# Side chains at the interface of a minibinder and a RimJ/RimL acetyltransferase

The target was a RimJ/RimL family protein N-acetyltransferase from Bacteroidota.

Target sequence: MKSQSILLRPLQISDAAEITVLLNNKNIWDHLRNYIPFPYTEKDAKDFINMIHKEDLLQNFVIEYNGKLSGVIGLTLQKDIYTNSAELGYWLGEPFWGKGIMTQAIKLMIEIGFSKLDLRRIYAGVFAFNIGSMKALEKNGFEKEGVFKHAVIKNEKVYDEHRFYKLNPRVV

Starting minibinder: MKKKTAEKILELLKEKLPSLKDSIEAEKYSENAVLFRGRGEDGKPVLQIFVSKGKAMMFPPSEPYKEEEEEIIEKIEEILKKE

Folding the sequences together gives this model.
Amino acid sequence: MKSQSILLRPLQISDAAEITVLLNNKNIWDHLRNYIPFPYTEKDAKDFINMIHKEDLLQNFVIEYNGKLSGVIGLTLQKDIYTNSAELGYWLGEPFWGKGIMTQAIKLMIEIGFSKLDLRRIYAGVFAFNIGSMKALEKNGFEKEGVFKHAVIKNEKVYDEHRFYKLNPRVV
Amino acid sequence: MKKKTAEKILELLKEKLPSLKDSIEAEKYSENAVLFRGRGEDGKPVLQIFVSKGKAMMFPPSEPYKEEEEEIIEKIEEILKKE
Repeated sequence: MKSQSILLRPLQISDAAEITVLLNNKNIWDHLRNYIPFPYTEKDAKDFINMIHKEDLLQNFVIEYNGKLSGVIGLTLQKDIYTNSAELGYWLGEPFWGKGIMTQAIKLMIEIGFSKLDLRRIYAGVFAFNIGSMKALEKNGFEKEGVFKHAVIKNEKVYDEHRFYKLNPRVV
Repeated sequence: MKKKTAEKILELLKEKLPSLKDSIEAEKYSENAVLFRGRGEDGKPVLQIFVSKGKAMMFPPSEPYKEEEEEIIEKIEEILKKE
């Protein structure tokens, strides 16, 4: 039986075209923040890649599945009193759903976050209807810490936000 | 990063990790950063090192080389200081 090959690698400007193809999908965009444009253009992808290339630390990655770009995963480092904490964000192209890819990508991302980025805590906010995301987080040992009632508006509808977290096991 | 510096780092990695000598490559990431990637005999990635602004980070997949990580990172950063 062939094993799946999932790895994280840095984004390159040459990824912009495939990111655009995958991310220009309403079924994906409905699970994302509004500051991500829709329709999504190649210029939007290039602008995003150029922005993250200015960072001193490697925080954002392509998810490669069997050598193919399948999505993006990253950590947004928090500041001030929230230092050494990060918000996890990700998306996976619709052809790659239902294959356990995001579960493995999250596992790799938390390893980087805890061992390379000096994080004590990683968290994610998930729309109440995004059951697949919640399952992938739970499989990685994230715990729900709250439900933020009516916290978000998407497509002119109000939703609860479910907040998940994981603590660095090396911080006692 | 200068092309000459990236070549010095690549030669260090080939010397320290001879099993990767024929597969390890340098790829320009940005004006200030280079990705070094090595593959095992089965063609799967087994080493990824990101170098930017005087610092190096080894990140997964890299498990076969975890014991060498500290020495490799230290030597890369020594090269970066001399440049």

All structures and outcomes here are computational: a prediction, not an assay, decided each verdict.

## The third strand and nearby loops

Owing to Q48L/F59V, the complex was predicted to stay about as stable as the starting design, which remained the template. Binder Gln48 had hydrogen-bonded to the backbone of target Leu8, whereas leucine packed against target Pro10. Binder Phe59 had reached target Pro10, Leu58 and Phe61, and the smaller valine kept only Leu58. New nonpolar contact may have offset the losses.

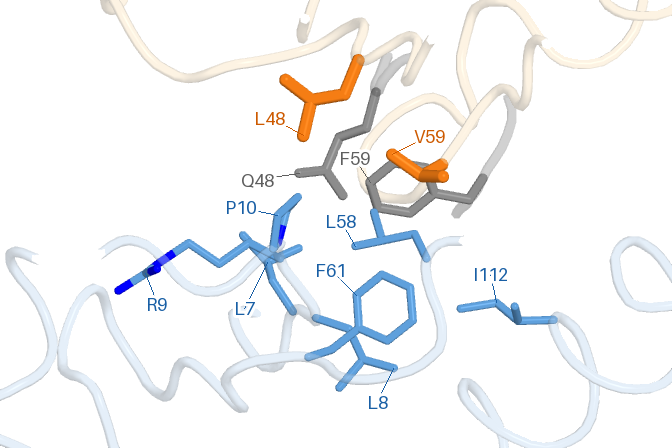
Q48L/F59V near target Leu8, Pro10, Leu58 and Phe61, with old side chains in gray, new ones in orange and target residues in blue. These views use one predicted model apiece and draw its polar contacts as dashes; the description keeps to bonds found in a majority of the models.

The effect of S52N on predicted binding was favorable, and this mutant became the template. Binder Ser52 had only grazed target Asp56, but asparagine hydrogen-bonded to the backbone of target Glu55 and Asp56. Its longer amide side chain probably reached loop atoms that serine could not. Binder Tyr29 also traded target His53 for Leu11 and Gln12.

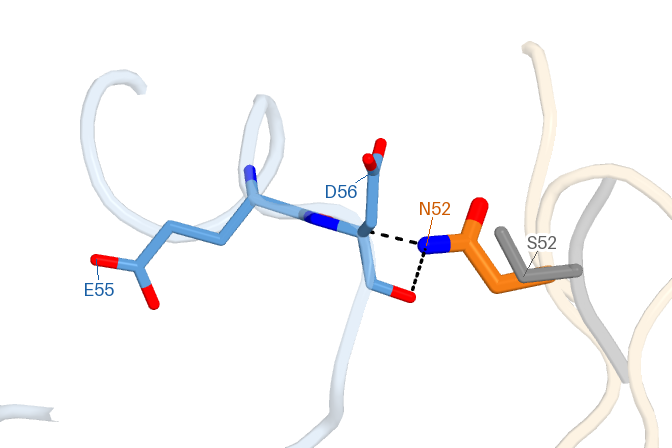
S52N beside target Glu55 and Asp56.

Y65F was annotated as affinity-neutral in the prediction and was not kept. Neither tyrosine nor phenylalanine in this binder loop touched the target consistently, so the hydroxyl presumably had little to contribute.

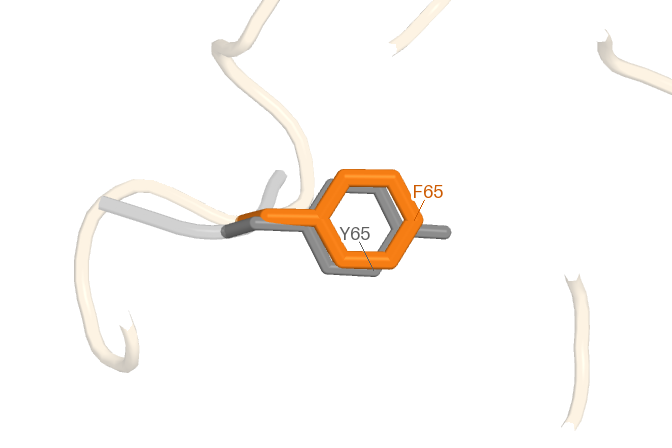
Y65F, with no target residue close enough to be drawn.

## The polar flanks and the loop after the fourth strand

Upon E27V/E69Y, the complex was predicted to form far less readily, and the template stayed. Glu27, on the binder's first strand, had hydrogen-bonded to target Gln12, while Glu69, on its second helix, had formed a salt bridge with target Lys116. The mutant could not be placed reliably on the target. Removing both carboxylates may have cost two polar anchors, though their shares could not be separated.

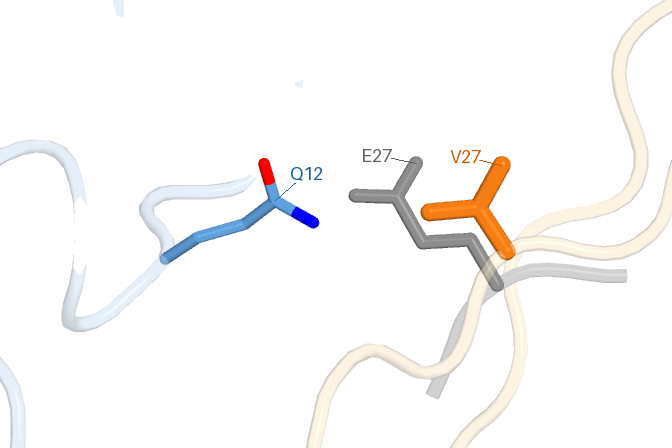
E27V beside target Gln12.

Owing to F59I/P61M, the modelled complex strengthened, and both mutations entered the template. Binder Ile59 kept phenylalanine's contacts with target Pro10, Leu58 and Phe61. Binder Met61 lay against target Leu7, which proline had scarcely reached. Binder Ser62 also gained hydrogen bonds to target Gln104 and the Ile6 backbone. A longer side chain and a freer backbone may have settled this loop, but neither mutation was tried alone.

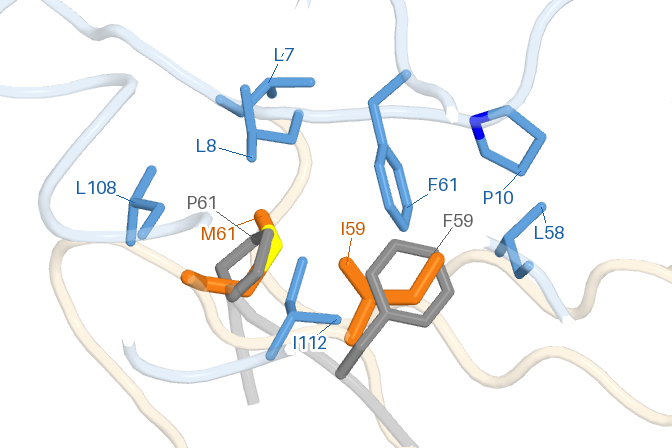
F59I/P61M among target Leu7, Pro10, Leu58, Phe61 and Ile112.

The effect of M58Q on computed binding was neutral, so binder Met58 stayed. Methionine had made only marginal contact with target Lys116, and the glutamine mutant formed a backbone hydrogen bond to it. Such a bond needs no particular binder side chain, and it brought no evident benefit here.

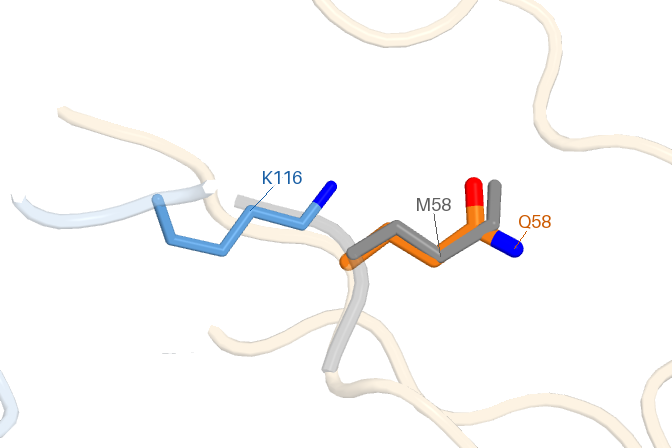
M58Q beside target Lys116.

## The hydrophobic surface from target Leu7 to Leu58

The predicted annotation for P45L/Y65F was affinity-neutral, leaving the template unchanged. Leucine at binder loop position 45 rested on target Leu7 as proline had, and binder position 65 still lacked a steady partner. Exchanging one moderate nonpolar contact for another apparently changed little.

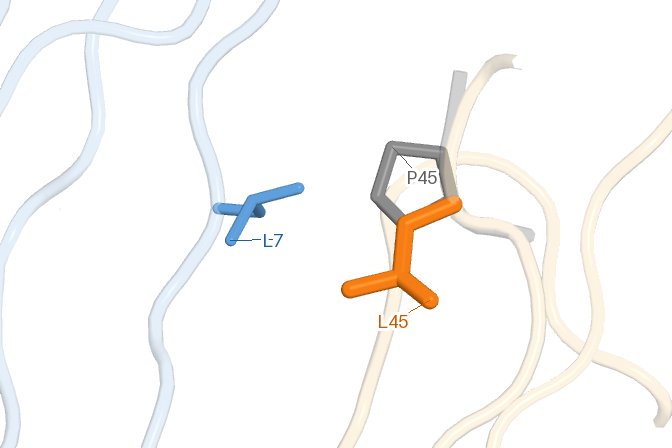
P45L beside target Leu7.

Upon R37E/M57Y, the modelled complex formed far less readily, and the pair was dropped. Arg37, on the binder's second strand, had sat near the like-charged target Arg9, yet glutamate found no lasting contact. Met57, on the binder's fourth strand, had packed against target Leu58 and Lys116. Tyrosine kept the Lys116 contact and hydrogen-bonded to the Leu58 backbone, but the binder shifted, losing hydrogen bonds from its Gln48 and Ser62. The rigid ring may have fitted poorly, although the charge reversal could also have contributed.

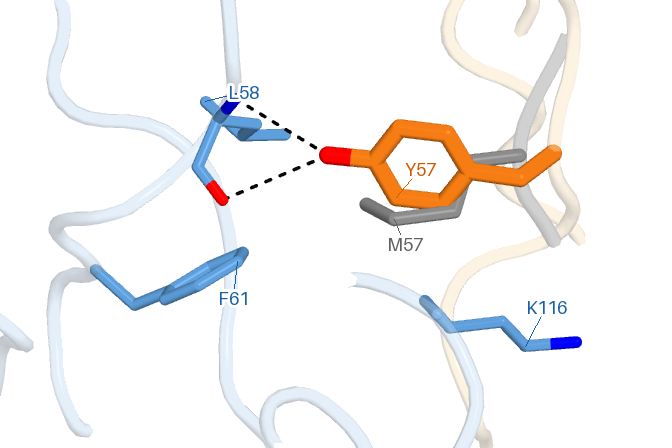
M57Y near target Leu58, Phe61 and Lys116.

Owing to K44F/M57K, the predicted complex weakened greatly, and the template was retained. Binder loop residue Lys44 had hydrogen-bonded to the backbone of target Ser3, whereas phenylalanine leaned on target Ser5 and Leu7. Binder Lys57 kept methionine's contact with target Leu58 but lost Lys116, possibly through repulsion between the two lysines. Either mutation could have been responsible.

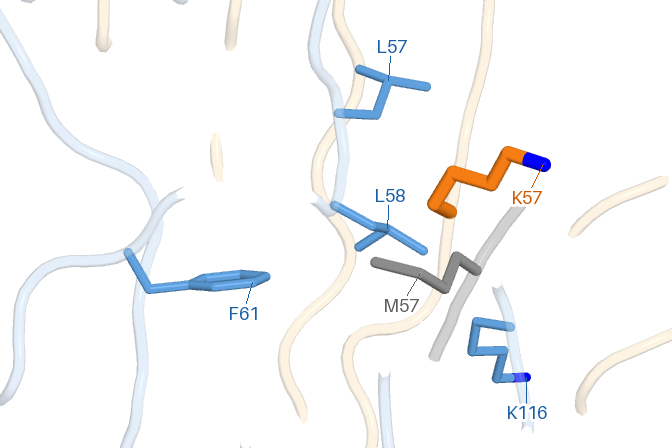
M57K near target Leu57, Leu58, Phe61 and Lys116.

The effect of P45W/I59V on predicted binding was detrimental, and neither mutation was kept. Despite its size, binder Trp45 only brushed target Leu7, on which proline had packed. Binder Val59 gave up isoleucine's close packing for glancing contacts with target Leu8, Leu58, Phe61 and Ile112. Valine may have underfilled this hydrophobic patch, but it had been tolerated alongside Q48L, so its cost remained uncertain.

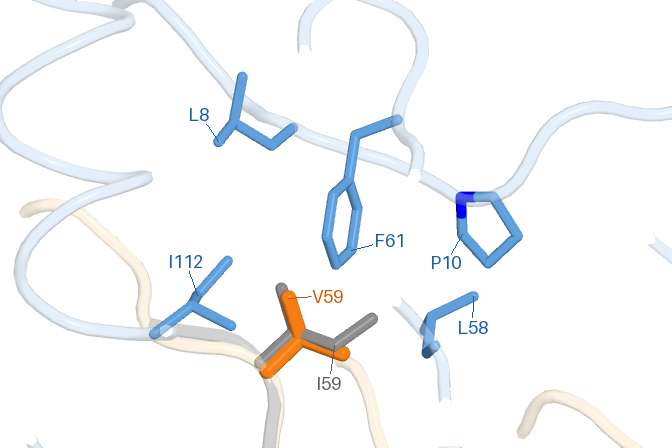
I59V among target Leu8, Pro10, Leu58, Phe61 and Ile112.

## The target's N-terminal segment and its surroundings

L35Q/K44R was annotated as strongly affinity-reducing in the prediction, and the template stood. Glutamine on the binder's second strand still met target Pro10, as Leu35 had, but a polar amide probably suited that nonpolar ring less well. Binder Arg44 preserved lysine's charge without its hydrogen bond to the target Ser3 backbone. Binder Ser62 lost both of its hydrogen bonds to the target too.

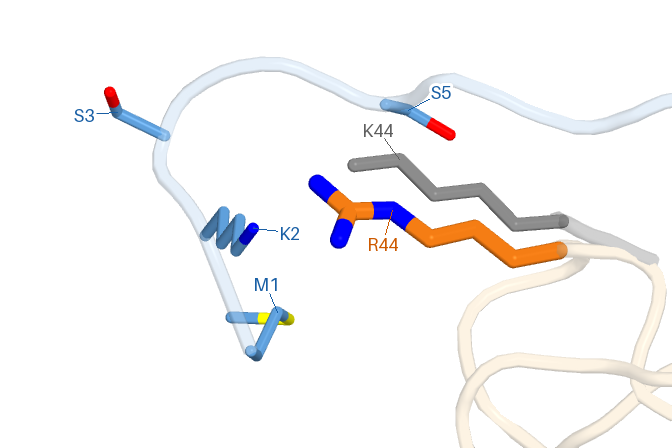
K44R near target Met1, Lys2, Ser3 and Ser5.

Upon K44V/Q48F, the complex was predicted to form less readily, so the pair was discarded. Binder Val44 lost the bond to target Ser3 and merely skimmed Leu7. Binder Phe48 replaced the bond to the target Leu8 backbone with packing on Arg9 and Pro10. The binder moved, and its Tyr29 and Ile59 both left target Pro10. Since leucine had been tolerated at position 48, the ring's bulk or the loss of binder Lys44 seemed likelier causes than the missing amide alone.

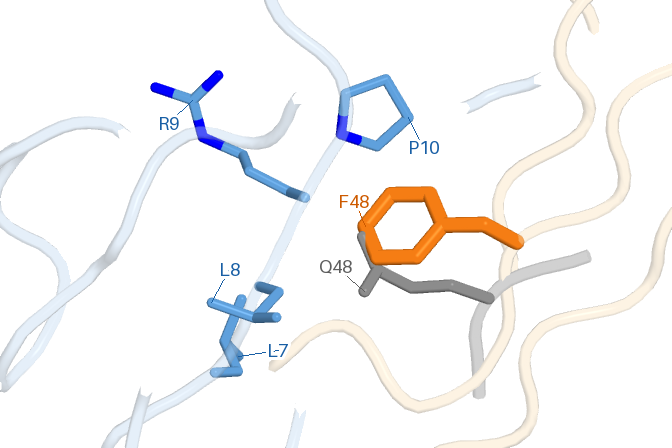
Q48F beside target Leu7, Leu8, Arg9 and Pro10.

## Around target Pro10 and Leu58

Owing to I59T/E63N, the modelled complex weakened sharply, and the template was unchanged. Binder loop position 63 had no steady target contact before or after. Binder Thr59 retained only a faint touch on target Phe61 from isoleucine's hydrophobic cluster, and neighboring Pro60 lost target Glu111 and Lys116. A small polar side chain in a nonpolar site was the likelier cause, though it was not isolated.

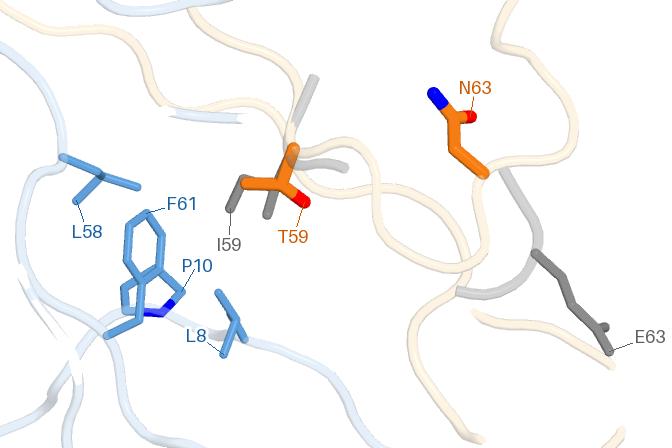
I59T/E63N, shown with target Leu8, Pro10, Leu58 and Phe61.

The effect of P45A/F50N on predicted binding was favorable, and this mutant became the template. Binder Ala45 had less contact with target Leu7 than proline had. Asn50, on the binder's third strand, packed against target Leu58 as phenylalanine had. Binder Ser30 gained contact with target His53, while binder Ser62 lost its bond to target Gln104. These contacts did not readily explain the gain, and neither mutation could be credited alone.

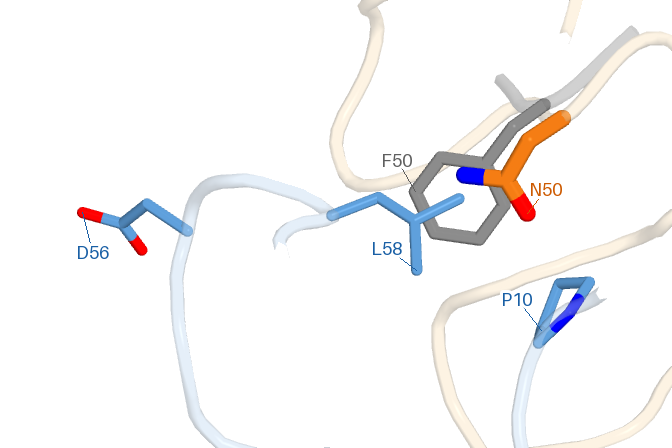
F50N near target Pro10, Asp56 and Leu58.

The computed annotation for L35M was strongly affinity-reducing, so binder Leu35 stayed. Leucine had sat firmly against target Pro10, whereas methionine only grazed target Arg9, Pro10 and Gln12. Binder Ile59 also lost target Pro10 and Leu58, and binder Tyr29 lost target His53. Leucine's compact, branched shape probably mattered beyond its hydrophobicity, consistent with the earlier mutant carrying unbranched glutamine here.

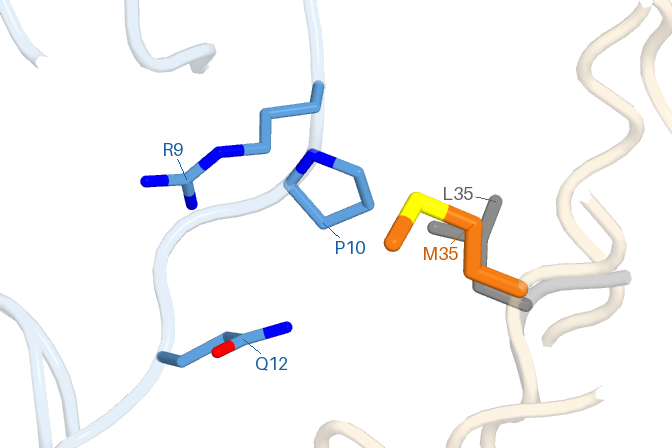
L35M beside target Arg9, Pro10 and Gln12.

Upon Y29Q, the complex was predicted to form far less readily, and the mutation was rejected. Tyr29, on the binder's first strand, had covered target Pro10, Gln12 and His53. With glutamine, no dependable binding arrangement emerged. The broad aromatic ring probably bridged these residues in a way that a narrow, flexible amide could not.

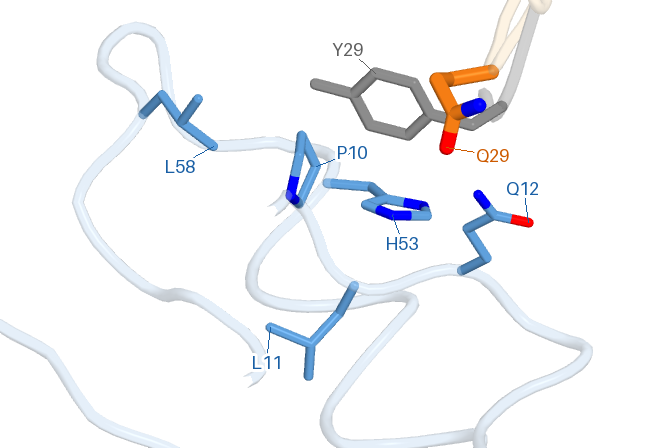
Y29Q laid onto the template's pose, near target Pro10, Leu11, Gln12, His53 and Leu58.

## The interface as a whole

The best design carried P45A/F50N/S52N/F59I/P61M. It had a confidently modelled interface and was predicted to bind far better than the starting design.

Final minibinder: MKKKTAEKILELLKEKLPSLKDSIEAEKYSENAVLFRGRGEDGKAVLQINVNKGKAMMIPMSEPYKEEEEEIIEKIEEILKKE

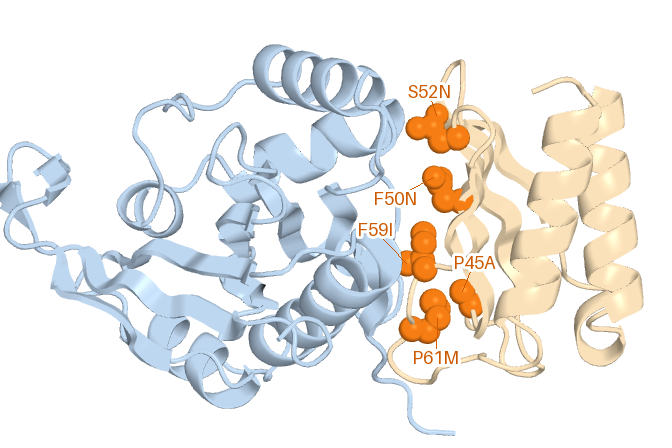
The final complex, with the target in pale blue, the binder in pale orange and side chains that differ from the start as orange spheres.

The predictions favored close nonpolar packing around target Pro10, Leu58 and Phe61. The clearest evidence, from single mutations, supported aromatic Tyr29 and branched Leu35 on the binder. Paired mutations suggested a sizeable hydrophobic residue such as isoleucine at binder position 59, and methionine at 57 and 61, facing target Lys116 and Leu7 respectively. Binder Pro60, never varied, covered target Glu111, Ile112 and Lys116.

At the edges, the predictions favored asparagine at binder position 52, although its hydrogen bonds were not among the final model's main contacts. Less directly, they supported keeping binder Lys44, Glu27 facing target Gln12, and Glu69 facing target Lys116. Binder positions 58 and 65 tolerated the changes tried, and the best design needed only alanine at 45 and asparagine at 50.

The predictions argued against removing the binder's ring at 29 or placing an unbranched side chain at 35. More tentatively, because these changes came in pairs, they disfavored a small polar residue at 59, a positive charge at 57 and added aromatic bulk at 44, 45, 48 or 57.